Our target is a four-helix bundle protein from Weeksellaceae. The site we are looking at is mostly helical, with a phenylalanine and a tyrosine set among leucines and glutamates.

Here is the target: MRDYKKYDIWKLSHLLTLEVYKITESFPKEEIFGLTSQIRRASSSIGINIVEGCGRGSDEDFKRFLRNASGSAFEVEYILLLSKDLNYISEEKFLELSPKAEELKMKISKLILKIEEDISKKKVGK

And here is our starting binder, a nanobody: DVQLVESGGGLVQPGGSLRLSCAASGFTSSIIVMGWFRQAPGKEREFIGAILVARGITFYAVSVKGRFTISRDNSKNTLYLQMNSLRPEDTAVYYCAALVKRPGSPKPQYDYWGQGTLVTVSS

Computed backbone of the complex, before any changes:
């Protein structure tokens, strides 16, 4: 089992989630069961998948959960773009937060590639 | 490159229904979001809805939620917009748009747009 607290992707995901909860406080009330709930769920899902993947015993399972985390990070990135285009957040806030979601995607992708390399070496070694 | 072609626009009475199609071609495997926008004469382009291709998650503008439905046929690379309970204010040119995967790009934005299809809602 892996210690999720040692991963930069977990730390970044937690901070991004806190920012998402803060900015969505000002979203229109009509969005309570729409974009507000969707982005809050997507942002928290990033960290949840990282934590669950770290608790798994196999590299294949870890990779699967990291892929789910990456998908959730992209969902956050898209909803941030949508929120800017709908004028729910300022362009300045979008430019502040969007790179954090992109950084998460990039770092998760690099970790997945490393895990795939490790899995491939085990299978070839047989 | 991605090419997007909308079809299905036309004249419809208030309360009626219409289904728009958007056929995607070219490097369609690079598409990560497909969306619908509309532009009424003299107005700015308005977001209608979108779908995340990989996960099938949909998003809708409040103005159309409950009336419009987005779906996608992966085998045909075709995006659909089912429009029900149409109103005169839905009259606009409807555009299909696609966001493609970009490594480390500064800001996400829709990269490709169709030419549009006109929907007129009038008695």
């Amino acid at each position: 089992m892996r210690d999720y607290k040692k991963y930069d992707i977990w730390k970044l995901s937690h901070l991004l989630t806190l920012e998402v909860y803060k900015i969505t406080e000002s979203f229109p009330k009509e969005e309570i069961f729409g974009l507000t709930s969707q982005i809050r769920r997507a942002s928290s899902s990033i960290g949840i998948n990282i934590v669950e993947g770290c608790g798994r015993g196999s590299d294949e399972d870890f990779k699967r959960f990291l892929r789910n985390a990456s998908g959730s990070a992209f969902e956050v990135e898209y909803i941030l773009l949508l929120s800017k285009d709908l004028n729910y957040i300022s362009e300045e806030k979008f430019l502040e937060l969007s790179p954090k979601a992109e950084e998460l995607k990039m770092k998760i992708s690099k970790l997945i590639l490393k895990i795939e390399e490790d899995i491939s070496k085990k299978k070839v070694g047989k | 490159d991605v090419q997007l072609v909308e079809s299905g626009g036309g004249l419809v009475q208030p309360g009626g229904s219409l289904r728009l199609s958007c056929a995607a071609s070219g490097f369609t495997s690079s598409i990560i979001v497909m969306g619908w926008f509309r532009q009424a004469p003299g107005k700015e382009r308005e977001f209608i809805g979108a779908i995340l291709v990989a996960r099938g998650i949909t998003f809708y503008a409040v103005s159309v939620k409950g009336r419009f439905t987005i779906s996608r046929d992966n085998s045909k690379n075709t995006l659909y917009l089912q429009m029900n309970s149409l109103r005169p204010e839905d009259t606009a040119v409807y555009y299909c748009a696609a966001l493609v995967k970009r490594p480390g790009s500064p800001k996400p934005q829709y990269d490709y747009w169709g030419q549009g299809t006109l929907v007129t809602v009038s008695s």

Numbering runs sequentially along each chain and follows no antibody scheme. Every structure and binding effect here is computed rather than measured. Each trial makes one change to the incumbent, the best binder so far.

## Trial 1: Phe59 to Tyr

We begin in the binder's CDR2 loop, where Phe59 rests against the target's Leu35, Gln38, Tyr78, Ile79 and Leu82. Tyrosine adds just a hydroxyl. The variant is predicted to bind far worse, and cannot be placed reliably on the target. Perhaps these largely hydrophobic surroundings leave the hydroxyl without a partner.

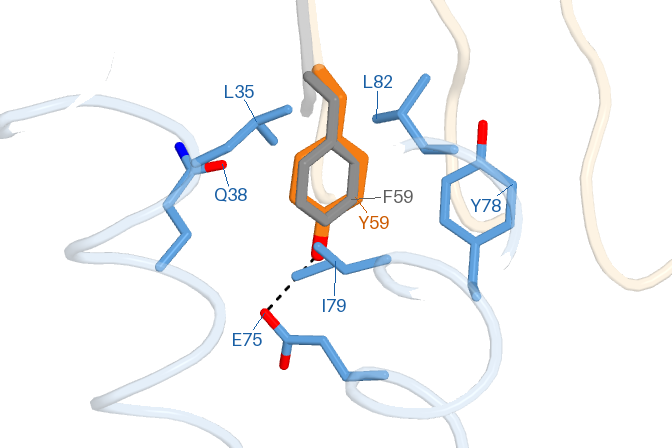
Binder Phe59 (gray) to Tyr (orange), with target residues in blue, including Gln38, Tyr78 and Ile79. Throughout, dashed lines are the polar contacts of just the one model drawn; the text goes by what most predictions agree on, which may be fewer bonds.

## Trial 2: Leu52 to Ile

Also in CDR2, Leu52 touches the target's Phe74, Glu75 and Tyr78. Isoleucine moves its branch nearer the backbone. The calculation strongly disfavors this and finds no dependable pose. Since the two are equal in size, shape probably matters.

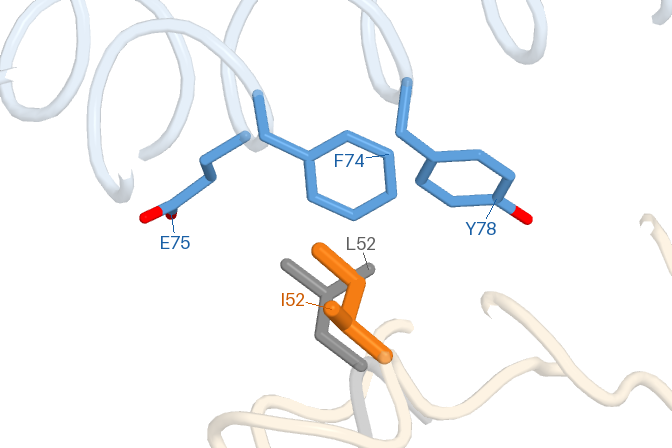
Leu52 to Ile, beside target Phe74, Glu75 and Tyr78.

## Trial 3: Leu52 to Phe

What about facing those same three target residues with an aromatic ring? Predicted binding is far worse, and the placement is uncertain. The ring may need more room than leucine does.

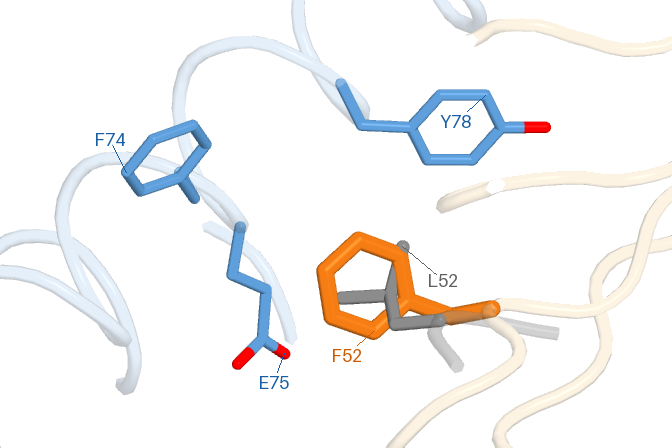
Leu52 to Phe, with target Phe74, Glu75 and Tyr78.

## Trial 4: Pro108 to Gly

Over in CDR3, Pro108 lies against the target's Glu77, Leu81 and Phe94. Glycine here is heavily disfavored by the calculation, leaving no trustworthy pose. It removes packing surface and frees the backbone, and either could be responsible.

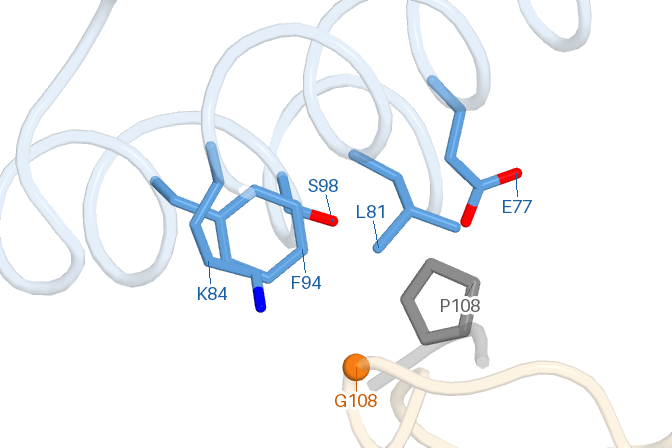
Pro108 to Gly, overlaid on the incumbent's pose near target Glu77, Leu81 and Phe94.

## Trial 5: Arg55 to His

The binder's Arg55 forms a salt bridge with target Glu75 and leans on target Gly71, hydrogen-bonding to its backbone. With histidine, the design is predicted to bind much worse. No clear pose emerges, but a shorter, mostly neutral side chain would plausibly miss both partners.

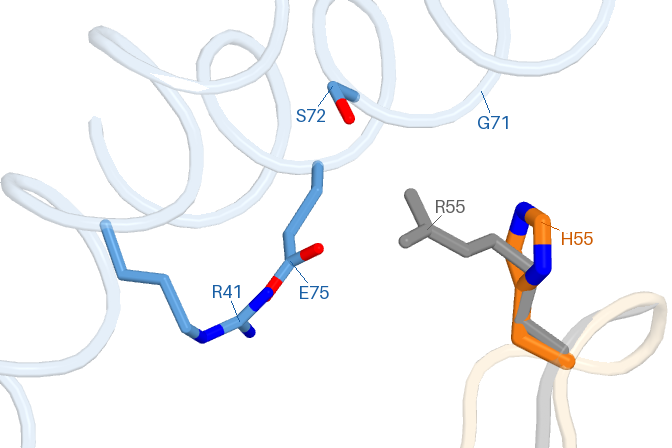
Arg55 to His, overlaid on the incumbent's pose near target Gly71, Ser72 and Glu75.

## Trial 6: Leu52 to Tyr

Back at the binder's Leu52, we present a ring and a hydroxyl to target Phe74, Glu75 and Tyr78. This is strongly disfavored by the calculation, which cannot settle on a placement. As with phenylalanine, bulk is a likely cause.

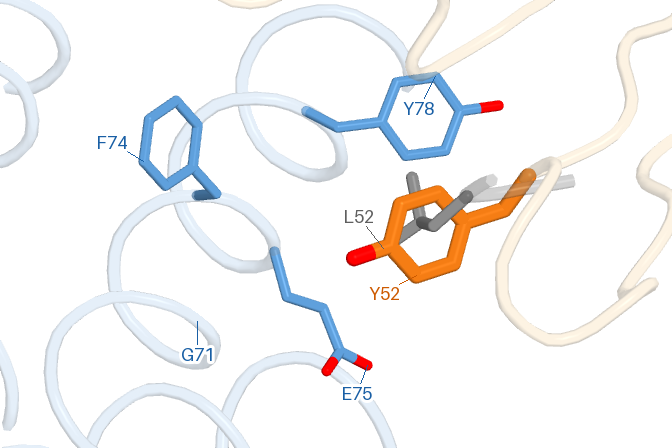
Leu52 to Tyr, among target Gly71, Phe74, Glu75 and Tyr78.

## Trial 7: Ile32 to Phe

In CDR1, Ile32 touches the target's Phe74, so this change offers one ring to another. The prediction is far worse binding, with no reliable geometry. Aromatic rings can stack, but this position may lack the space or the angle.

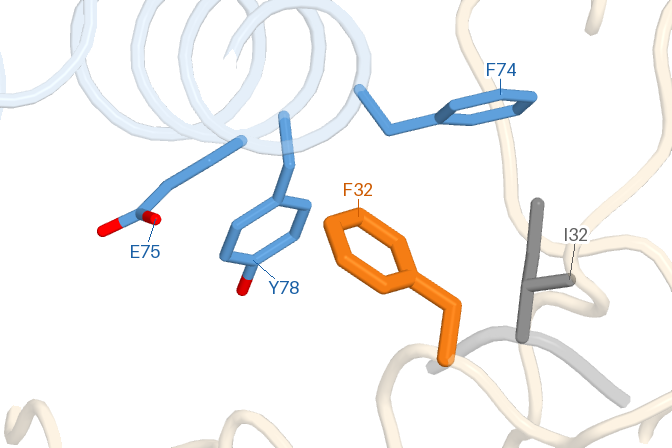
Ile32 to Phe, near target Phe74, Glu75 and Tyr78.

## Trial 8: Arg55 to Gly

Now we remove the binder side chain that reaches target Gly71 and Glu75. The calculation disfavors this sharply, and the pose is uncertain. Together with histidine, this suggests that arginine's reach and positive charge matter.

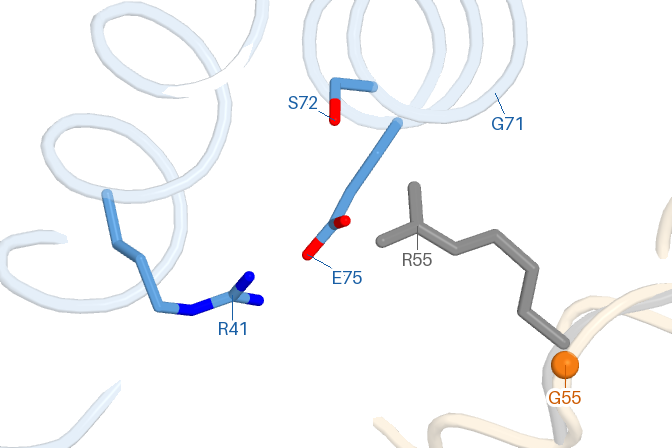
Arg55 to Gly, overlaid on the incumbent's pose beside target Gly71, Ser72 and Glu75.

## Trial 9: Pro108 to Val

The binder's proline, touching target Glu77, Leu81 and Phe94, gives way to a small branched side chain. This design is predicted to bind better and becomes the incumbent. Valine keeps the Glu77 and Leu81 contacts but loses Phe94. Contacts alone don't explain the gain, though the loop may sit more comfortably without proline's ring.

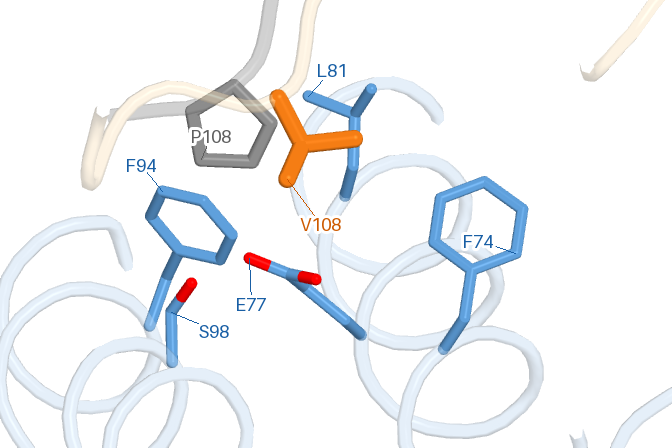
Pro108 to Val, with target Glu77, Leu81 and Phe94.

## Trial 10: Phe59 to Asn

In our new incumbent, Phe59 meets the target's Gln38, Tyr78 and Ile79. Small, polar asparagine is disfavored by the calculation. It touches only target Leu82, and the pose shifts. Binder Phe47 and Val108 pick up contacts, but binder Val33 loses target Phe74, and binder Leu52 loses target Glu75 and Tyr78. A wholly nonpolar ring seems to help seat the nanobody.

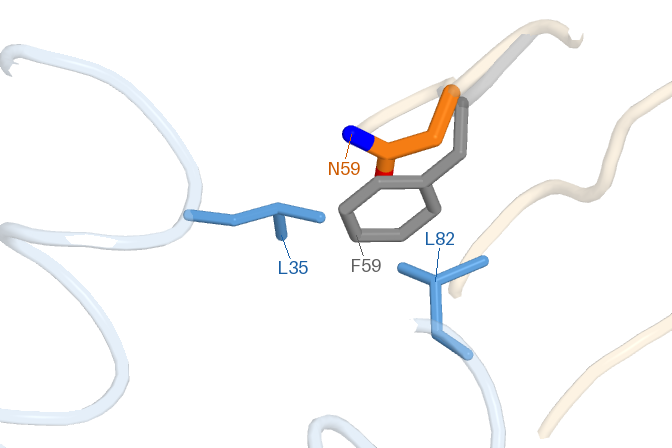
Phe59 to Asn, with the incumbent overlaid on the new pose near target Leu35 and Leu82.

## Trial 11: Ala50 to Tyr

Ala50, in CDR2, sets its methyl group against the target's Tyr78. A tyrosine in its place is predicted to bind far worse, and yields no convincing pose. There is probably too little room for a ring.

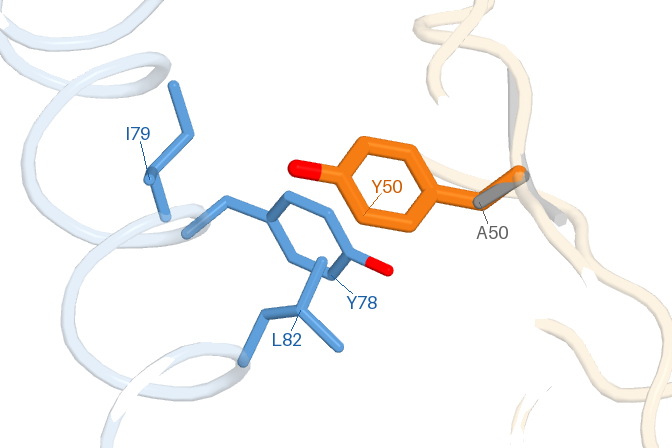
Ala50 to Tyr, overlaid on the incumbent's pose by target Tyr78, Ile79 and Leu82.

## Trial 12: Val33 to Ile

Val33, in CDR1, touches both Phe74 and Tyr78 of the target. Isoleucine adds one carbon. The calculation disfavors it by a wide margin. The new residue keeps Tyr78 but loses Phe74, suggesting that even a little extra bulk spoils the fit against the two rings.

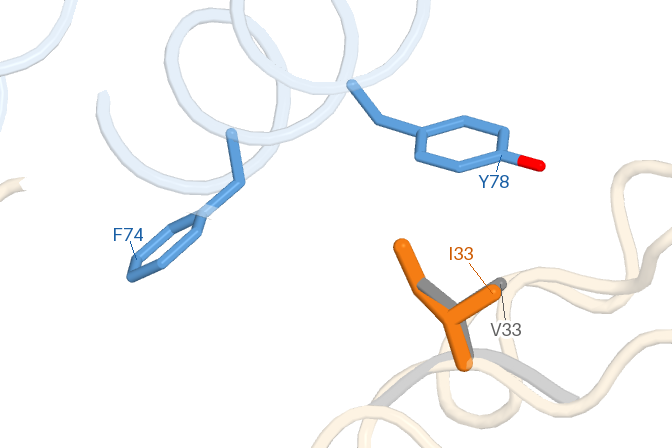
Val33 to Ile, beside target Phe74 and Tyr78.

## Trial 13: Ile57 to Thr

The incumbent's Ile57, in CDR2, lies against target Glu75. Threonine, smaller and more polar, is favored by the calculation, and we carry it forward. It only grazes target Gln38 and Glu75, while binder Arg55 gains a hydrogen bond to the backbone of target Asn68. Less hydrophobic bulk may suit this polar patch and let the arginine settle.

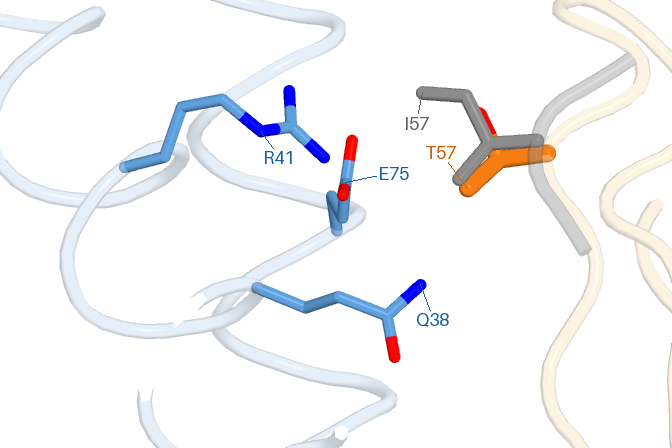
Ile57 to Thr, near target Gln38, Arg41 and Glu75.

## Trial 14: Leu52 to Asn

The binder's Leu52 now contacts target Glu75 and Tyr78. Asparagine has a similar outline but is polar. Binding is predicted to be far worse, with no secure placement. Taken together, the substitutions here suggest a need for both leucine's shape and its hydrophobicity.

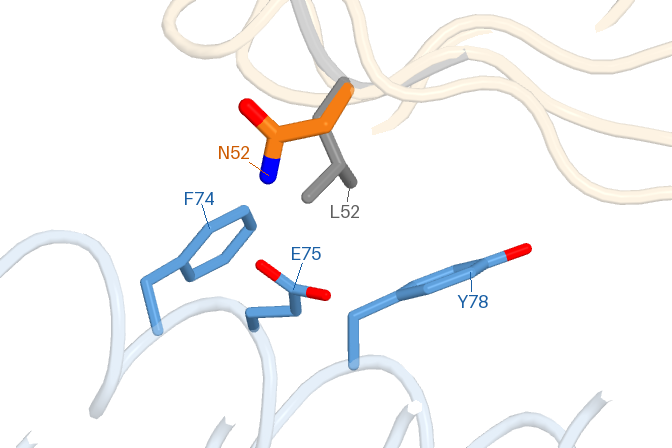
Leu52 to Asn, overlaid on the incumbent's pose with target Phe74, Glu75 and Tyr78.

## Trial 15: Val33 to Phe

Suppose the binder's Val33, against target Phe74 and Tyr78, becomes aromatic itself. The calculation strongly disfavors that and gives no credible pose. Crowding is the likely reason, as it is for isoleucine.

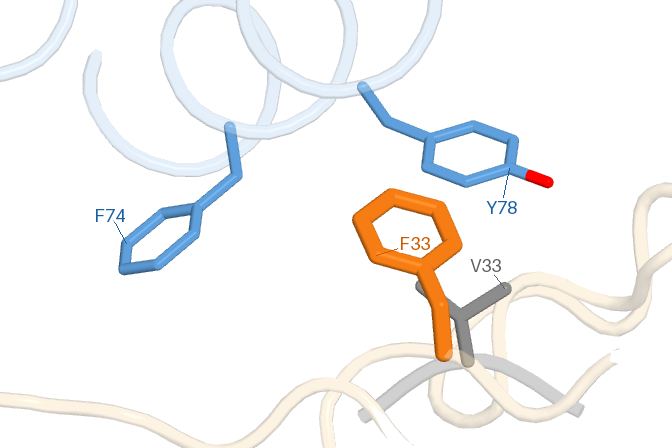
Val33 to Phe, next to target Phe74 and Tyr78.

## Trial 16: Val108 to Gly

Here we strip away the binder side chain resting on target Glu77 and Leu81. The variant is predicted to bind worse. Glycine just brushes Leu81, and although contacts appear elsewhere, binder Leu99 and Tyr110 no longer pack against target Tyr78. A compact side chain at 108 probably helps brace CDR3.

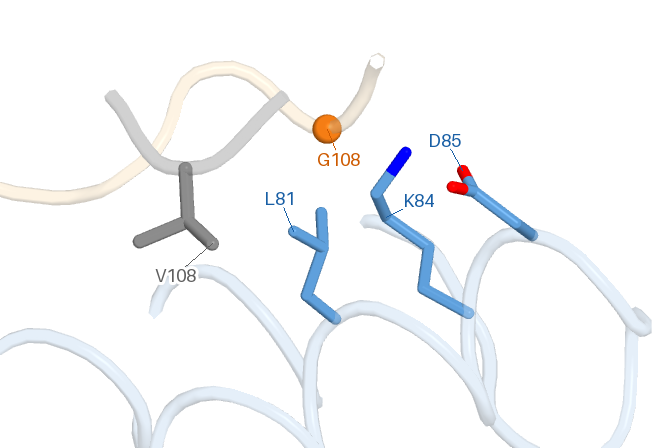
Val108 to Gly, with the incumbent overlaid on the new pose near target Leu81, Lys84 and Asp85.

## Trial 17: Ile32 to Leu

The binder's Ile32 still touches target Phe74, and leucine moves its branch outward. The calculation favors the change, giving us a new incumbent. Leucine touches the same ring, so the contacts offer no explanation; its shape may simply fit more easily.

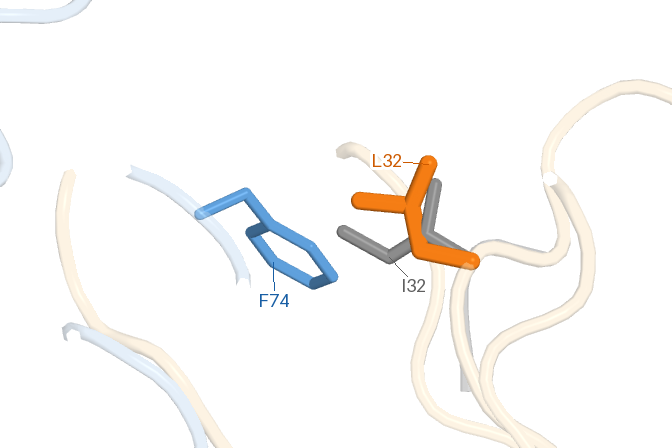
Ile32 to Leu, beside target Phe74.

## Trial 18: Arg102 to Leu

Arg102, in CDR3, has no consistent contact with the target. With hydrophobic leucine there, the design is predicted to bind worse. Leucine does reach target Phe74 and Glu77, and CDR2 gains some contacts. However, binder Val108 loses target Glu77, binder Tyr110 stops packing against target Tyr78, and binder Arg55 moves its hydrogen bond from target Asn68 to Gly71. The rearrangement may cost more than it adds.

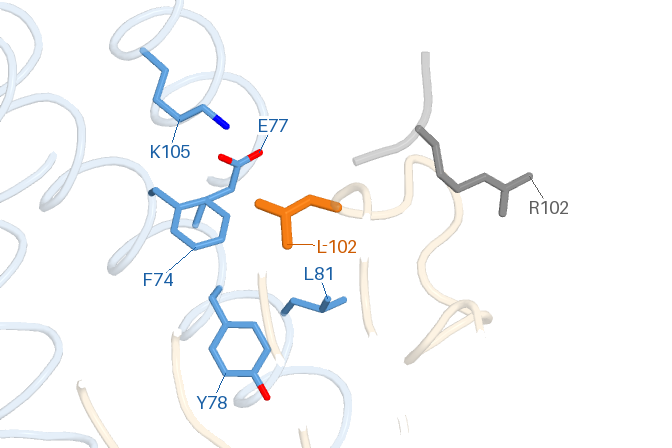
Arg102 to Leu, with the incumbent overlaid on the new pose near target Phe74, Glu77 and Tyr78.

## The design and its lessons

The best design comes from trial 17 and carries Pro108 to Val, Ile57 to Thr and Ile32 to Leu. It is predicted to bind far better than the start, with a confidently modelled interface.

Here is its sequence: DVQLVESGGGLVQPGGSLRLSCAASGFTSSILVMGWFRQAPGKEREFIGAILVARGTTFYAVSVKGRFTISRDNSKNTLYLQMNSLRPEDTAVYYCAALVKRPGSPKVQYDYWGQGTLVTVSS

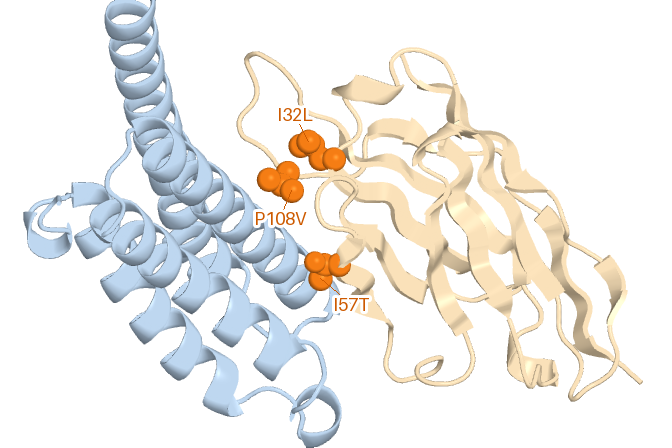
The whole final complex, with the target pale blue, the binder pale orange and the changed side chains as orange spheres.

So what does this target want? The predictions favor closely fitted hydrophobic side chains around its Phe74 and Tyr78. On the binder, that means leucine at 32 and 52, valine at 33, alanine at 50 and phenylalanine at 59. Binder Leu99 and Tyr110 also meet target Tyr78, the latter with a hydrogen bond, though neither is varied here.

Around that core, the predictions favor binder Arg55 for its salt bridge to target Glu75, a small polar threonine at binder position 57, and binder Val108 against target Glu77 and Leu81. They argue against glycine at 55 or 108, histidine at 55 and leucine at 102. Above all, they disfavor added bulk or polarity in the core, where even the position of a branch matters.